The starting design was a 91-residue helical minibinder directed at a baseplate wedge protein. Its second and third helices lay against a target helix, and the second also reached a neighbouring strand.

Target: MDKGISSPFVRGAQGYFKVDVGADLIKSNIAQILGTIPGERVMLPEFGCKLRNLLFEPMDTATYYLAKTYIVDAIILWEKRIYLNDVELEKDEDKGIFLVSLSWIYNETGTEESSMFLVGNMGVKINE

Starting design: MTKEEKLKEIFERRKKVKDRFEKYEKENPDNEESRKYSNKVLFLLKQLAEMLKKLYKEDKDEISDYDYKVLLDMFERAEYYLEKFIKSLKQ

The predicted pose of the binder on its target:
């Protein structure tokens, strides 16, 4: 009768792999959030971050703080396994990309992590 | 309103939000929903302070409409998430 789910660790091979690679999974999810513009996902149109909408704006004071606000809103909404400590943002005008530096605590372990993302018109790359 | 008057008004309103946030933060910070909203409030209050400081130091007599609009948007977001935070604390 029940052909579905057994124990969580058996059913969730990817689940226990998530535990084994937790911080890397978080970085990957953050990259997905930063790289998706809201509306791009048909079934979840609110998912993503408006940061890429600002790529072609001059980096004035308003744009800088608006970009940081977009980043904070998106990450806290869509990545609940962390506590976000700090967001730093720079724009590489020559390459037309944002350099996003995050400091966060992984809630499961309490460890402080840092990550950097390159956000451009073509997408997001984790900078390691 | 002058640049100075606009910035002073937002600074004073931000201080009220900050004081109110700190009052409630002491009461019951310990659940996932309240931590999420407090995290957003803390960042927005920090960003508001930094933007106000930067705009005040600029050697310009006027604040652009765009700068002022973004400043107000950040403030309104801080108020919104403060109310969410307070609601998340009530049992």
């Amino acid at each position: 009768m029940d052909k579905g789910i057994s124990s969580p660790f058996v059913r969730g091979a990817q689940g226990y792999f998530k535990v084994d690679v937790g911080a890397d999974l978080i970085k990957s999810n953050i990259a997905q959030i930063l790289g998706t513009i809201p509306g791009e996902r048909v079934m979840l149109p609110e998912f993503g971050c408006k940061l890429r909408n600002l790529l072609f704006e001059p980096m004035d004071t308003a744009t800088y703080y608006l970009a940081k606000t977009y980043i904070v809103d998106a990450i806290i909404l869509w990545e609940k396994r962390i506590y976000l400590n700090d967001v730093e943002l720079e724009k590489d005008e020559d390459k037309g990309i944002f350099l996003v530096s995050l400091s966060w605590i992984y809630n499961e372990t309490g460890t402080e992590e840092s990550s950097m993302f390159l956000v451009g018109n073509m997408g997001v790359k984790i900078n390691e | 309103m002058t640049k100075e008057e606009k910035l002073k008004e937002i600074f004073e309103r931000r201080k009220k939000v900050k004081d109110r946030f700190e009052k409630y933060e002491k009461e019951n910070p310990d659940n996932e929903e309240s931590r999420k909203y407090s995290n957003k409030v803390l960042f927005l209050l920090k960003q508001l302070a930094e933007m106000l400081k930067k705009l005040y130091k600029e050697d310009k007599d006027e604040i652009s409409d765009y700068d002022y609009k973004v400043l107000l948007d950040m403030f309104e977001r801080a108020e919104y998430y403060l109310e969410k935070f307070i609601k998340s604390l009530k049992q």

All structures and outcomes here were computed, so every statement about binding is a prediction from a model. Each mutant was built on the best design so far, the incumbent, and compared with it. Mutations always refer to the binder.

The first mutant was N39I/K54L, both in the second helix. N39 had rested against target I76 and Y83 and hydrogen-bonded to the backbone of target L84, while K54 had touched target T61. The result was a large predicted loss, with no reliable placement of the binder. Isoleucine cannot make that side-chain hydrogen bond, which may have mattered, but the two mutations could not be separated.

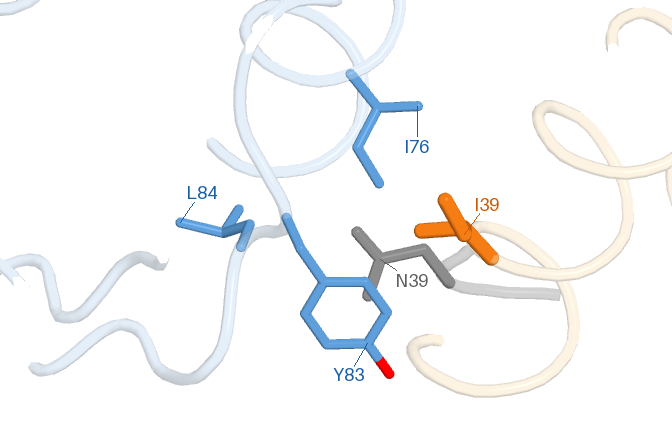
N39I near target I76, Y83 and L84, with the old side chain gray, the new one orange and target residues blue. These views use one predicted model apiece and draw its polar contacts as dashes; the text follows the consensus of the predictions, so the two can differ.

Q47L changed a second-helix glutamine that lay against target Y65 and K68 and hydrogen-bonded to the latter. This mutant was expected to be a much stronger binder and became the incumbent. Leucine kept both neighbours without the hydrogen bond. Binder K46 gained a bond to the backbone of target N85, while binder E50 lost its salt bridge to target K68. A tyrosine ring and the hydrocarbon stem of a lysine probably suited a nonpolar partner better than an amide.

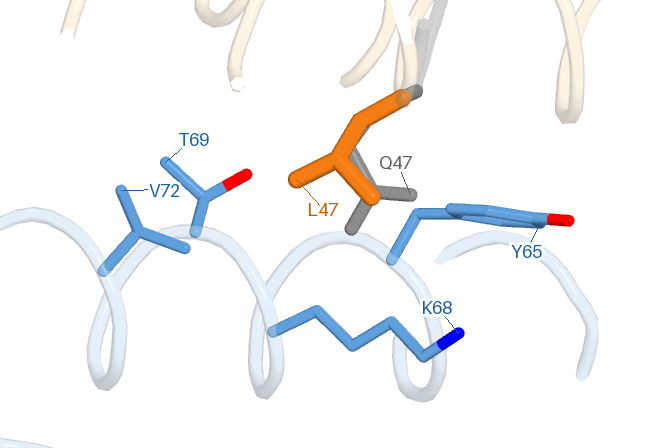
Q47L with target Y65, K68, T69 and V72.

One turn along, M51R replaced a methionine nestled among target T61, A62 and Y65. It was predicted to be very harmful, and the model found no convincing pose. Burying a charge among these uncharged side chains was probably too costly.

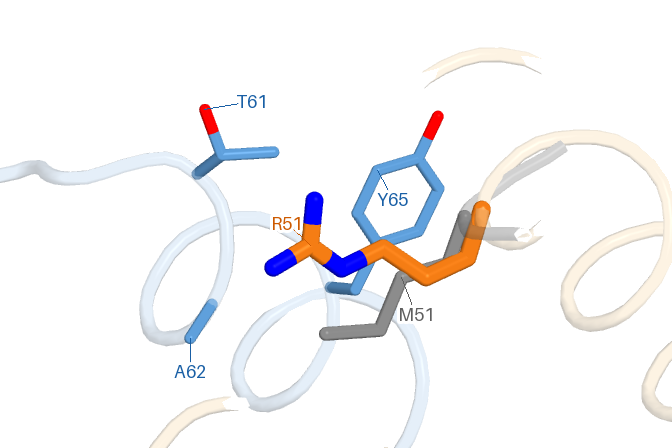
M51R with target T61, A62 and Y65.

In the third helix, R77K exchanged an arginine that touched target T69 and formed a salt bridge with target D73. The mutation was predicted to be harmless but no help, and was not kept. Lysine preserved both interactions, suggesting that either positive side chain could serve.

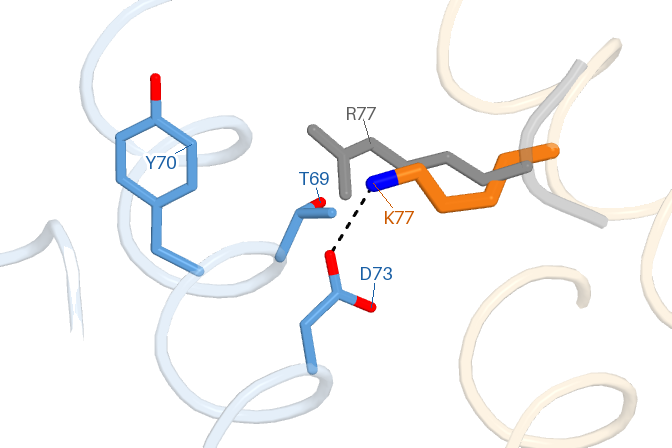
R77K with target T69, Y70 and D73.

L55Y/V70W enlarged a residue on each helix. L55 had contacted target T61, and V70 had sat against target A62 and L66. The mutant was expected to be a far weaker binder and could not be placed with confidence. One or both rings may have been too bulky for this end of the interface.

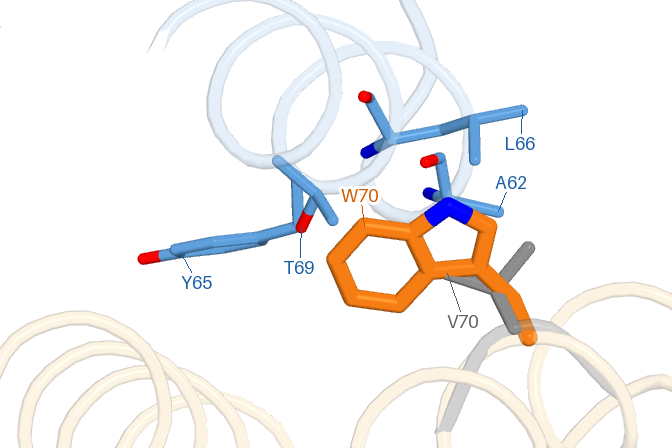
V70W laid onto the earlier pose, with target A62, Y65, L66 and T69.

Next came N39Q/D67S. In the incumbent, N39 touched target I76, Y83 and L84 and bonded to the L84 backbone, while D67 in the third helix bonded to the backbone of target A62. The pair gave a predicted gain and was carried forward. Q39 stayed against target I76 and Y83, S67 only grazed target A62, and binder L44 now met target T69. Both original hydrogen bonds disappeared, as did that of binder K46, so the contacts did not readily explain the improvement.

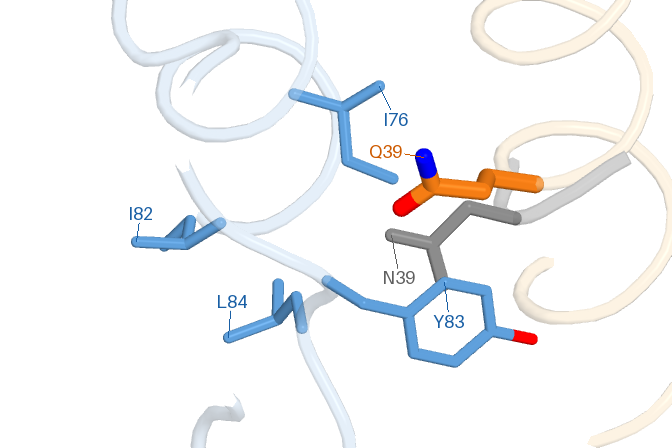
N39Q with target I76, I82, Y83 and L84.

Q39E/F43S charged the glutamine beside target I76 and Y83 and shrank F43, a second-helix residue whose ring lay between target V72 and the strand from L84 to V87. A large loss was predicted. The binder adopted a different pose, in which E39 had no stable partner and S43 touched and hydrogen-bonded to target Y83. Losing the ring plausibly removed an anchor, although the new charge may have contributed.

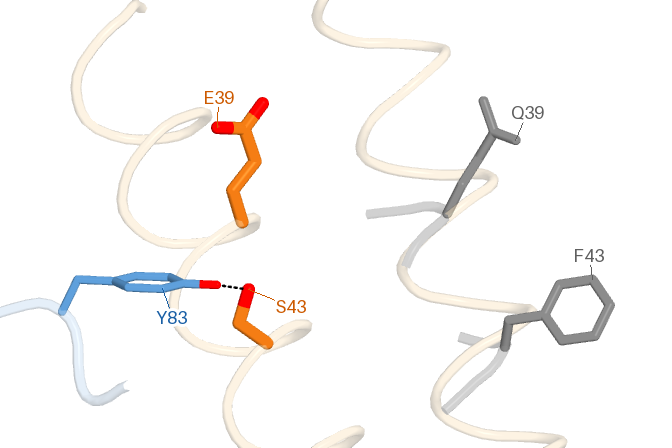
F43S and Q39E with target Y83, the old binder laid onto the new pose.

F43K/K54D put a lysine in place of that ring between target V72 and the strand, and reversed the charge beside target T61. This mutant was expected to bind much more weakly. The pose shifted, and neither new residue held a steady contact. Lysine was probably a poor match for the largely nonpolar site, but K54D could also have been responsible.

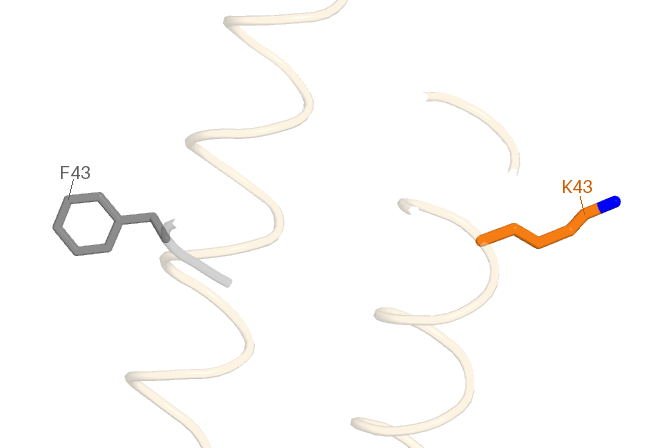
F43K, with the old binder laid onto the new pose and no target residue near enough to draw.

K40Y/Y81V added a tyrosine to the second helix and removed one from the third. K40 had leaned on target D73 and I76, and Y81 had touched and hydrogen-bonded to target D73. The predicted effect was neutral, so the incumbent stayed. Y40 contacted target V72, D73 and I76 and bonded to D73, whereas V81 made no lasting contact. One tyrosine may simply have taken over from the other.

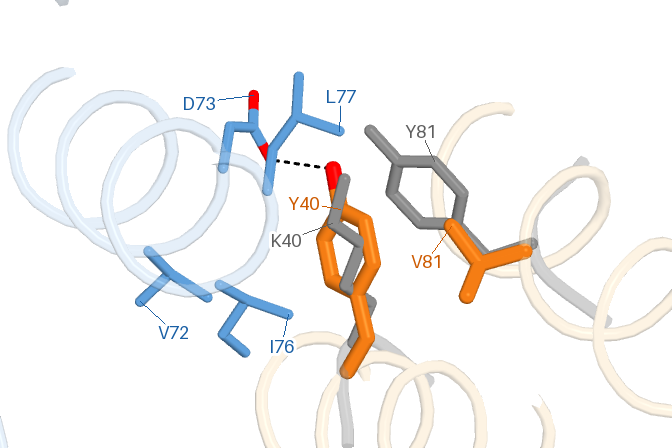
K40Y and Y81V with target V72, D73, I76 and L77.

F43V/L47Q shortened the residue spanning target V72 and the strand, and restored glutamine where leucine had met target Y65 and K68. The combination was predicted to be very harmful. The binder moved, leaving both positions without consistent contacts. Reversing the earlier gain probably accounted for some of this, and valine may have been too short to replace the ring.

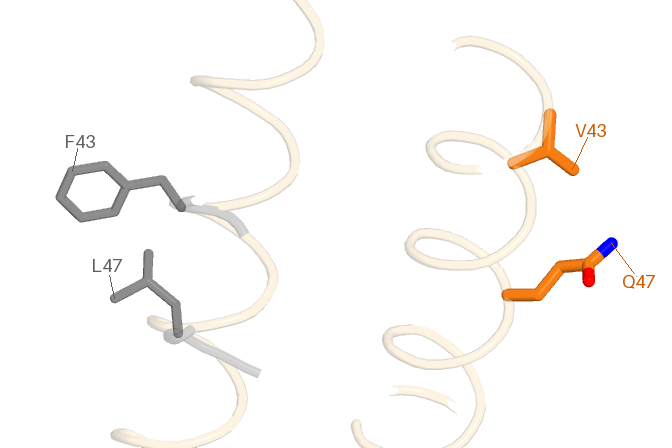
F43V and L47Q, with the old binder laid onto the new pose and no target residue near enough to draw.

In E50A/S67V, the outgoing glutamate had lain against target Y65 and the serine had scarcely reached target A62. This was a predicted loss. A50 still touched target Y65 and V67 now rested on target A62, but binder R77 came near the like-charged target K50. That repulsion, or losing the negative charge near target K68, could have outweighed the added packing.

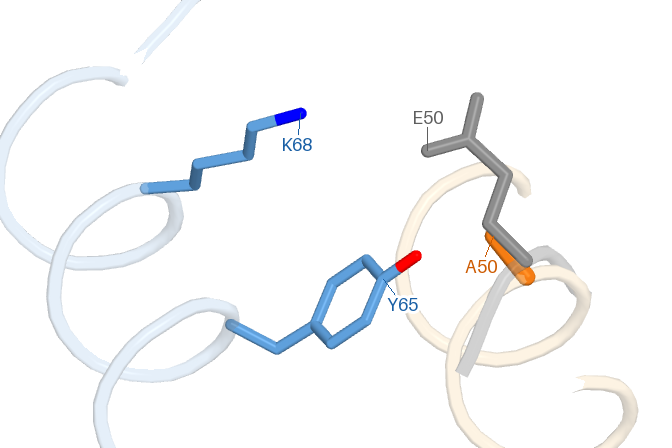
E50A with target Y65 and K68.

L44Y replaced the second-helix leucine touching target T69. The mutant was expected to be a weaker binder. Y44 kept that contact and hydrogen-bonded to target D73, but binder Y81 lost both its bond and its packing there. The new tyrosine seemed to displace an existing partner, and the return of the salt bridge between binder E50 and target K68 did not compensate.

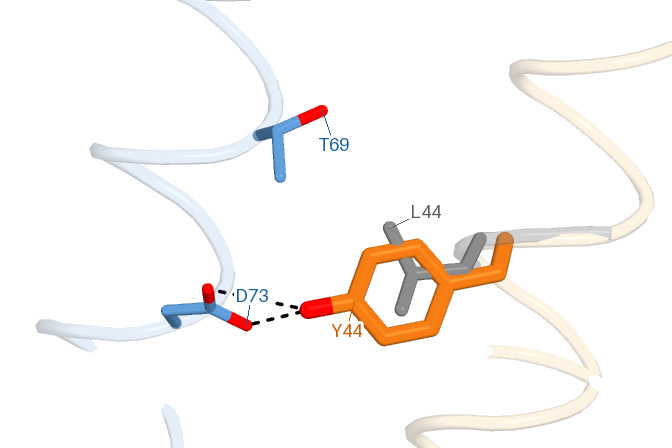
L44Y with target T69 and D73.

M74F/R77K altered the third helix, where M74 touched target Y65 and R77 contacted target T69 and paired with target D73. It was predicted to be harmful. F74 reached target Y65, L66 and T69, and K77 kept the salt bridge. However, binder L44 and K77 lost contact with target T69, V70 with target L66, and Y81 lost its bond to target D73. Since R77K alone had been neutral in an earlier design, crowding by phenylalanine was the likelier cause.

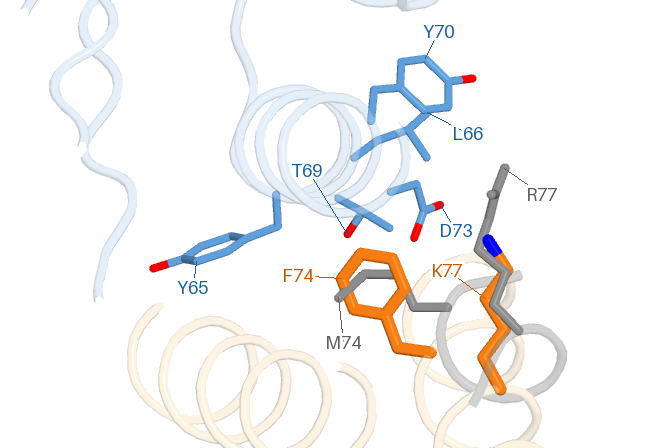
M74F and R77K with target Y65, L66, T69, Y70 and D73.

K36M/K40L removed two lysines from the second helix. K36 had lain on target I76 and L77, close to the positive target K80, and K40 on target D73 and I76. The mutant was expected to be a stronger binder and became the incumbent. M36 packed against target I76, L77 and K80, L40 covered target V72 and I76, and binder K46 regained its bond to the target N85 backbone. Nonpolar side chains probably suited this greasy patch and relieved the repulsion, though neither mutation was tested alone.

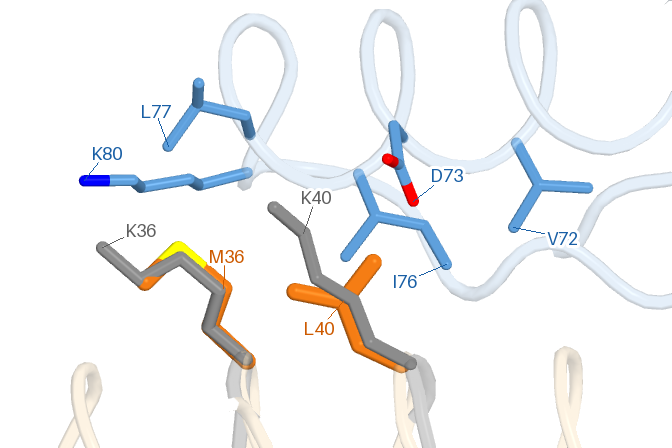
K36M and K40L with target V72, D73, I76, L77 and K80.

F43M substituted a flexible chain for the ring between target V72 and the strand. It was predicted to be harmless, without improving on the incumbent. M43 retained only target V72, and binder K46 lost its backbone bond. A sizeable nonpolar residue apparently sufficed here, even without the strand contacts.

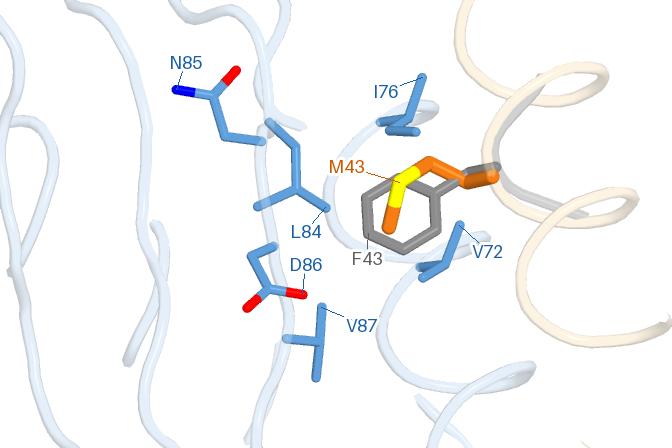
F43M with target V72, I76 and L84 to V87.

F43W/D73M enlarged the same ring and replaced the binder's own D73, a third-helix residue that just brushed target L66. No appreciable change was predicted, and the pair was not kept. W43 held the phenylalanine's contacts, added target I76 and bonded to the target L84 backbone, while M73 only skimmed target L66 and T69. Binder K46 lost its bond to target N85 and its salt bridge to target D86, perhaps cancelling any benefit.

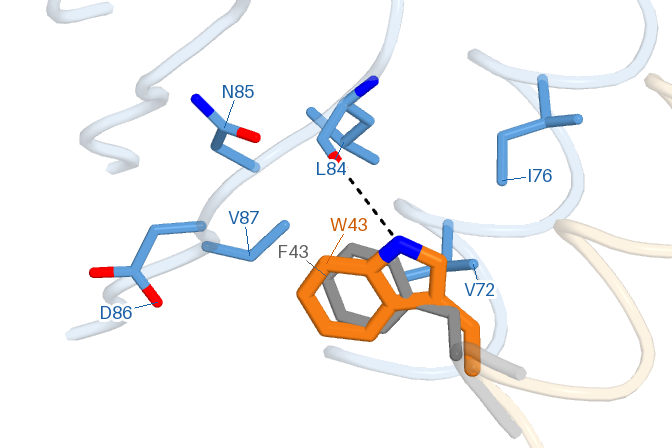
F43W with target V72, I76 and L84 to V87.

The best design overall therefore carried K36M/N39Q/K40L/Q47L/D67S. It was expected to be a much stronger binder than the start, and its interface was modelled with confidence.

Final design: MTKEEKLKEIFERRKKVKDRFEKYEKENPDNEESRMYSQLVLFLLKLLAEMLKKLYKEDKDEISDYSYKVLLDMFERAEYYLEKFIKSLKQ

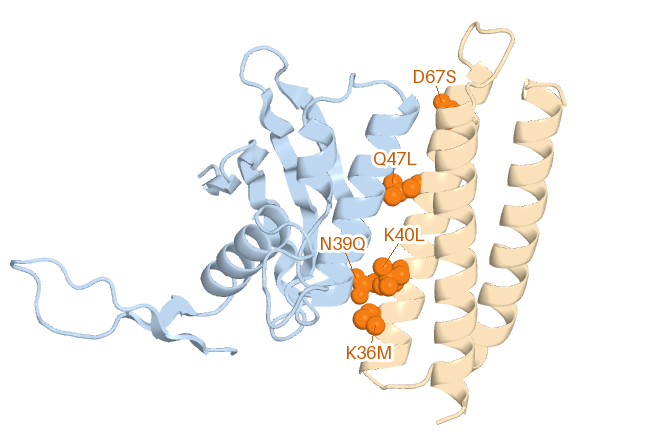
The final complex, with the target pale blue, the binder pale orange and side chains that differ from the start as orange spheres.

The predictions favored a nonpolar stripe along the binder's second helix: methionine at 36 and leucine at 40 over the patch around target I76, a large hydrophobic residue at 43 beside target V72, leucine at 47 against target Y65 and K68, and methionine at 51 near target A62. Polar partners bordered it, with glutamine at 39 and lysine at 46 by the target strand, and a positive residue at 77 and tyrosine at 81 facing target D73. The models disfavored arginine at 51 and tyrosine at 44. On the less certain evidence of paired mutations, they also argued against small or charged residues at 43, replacing K54, and aromatic rings at 55, 70 or 74.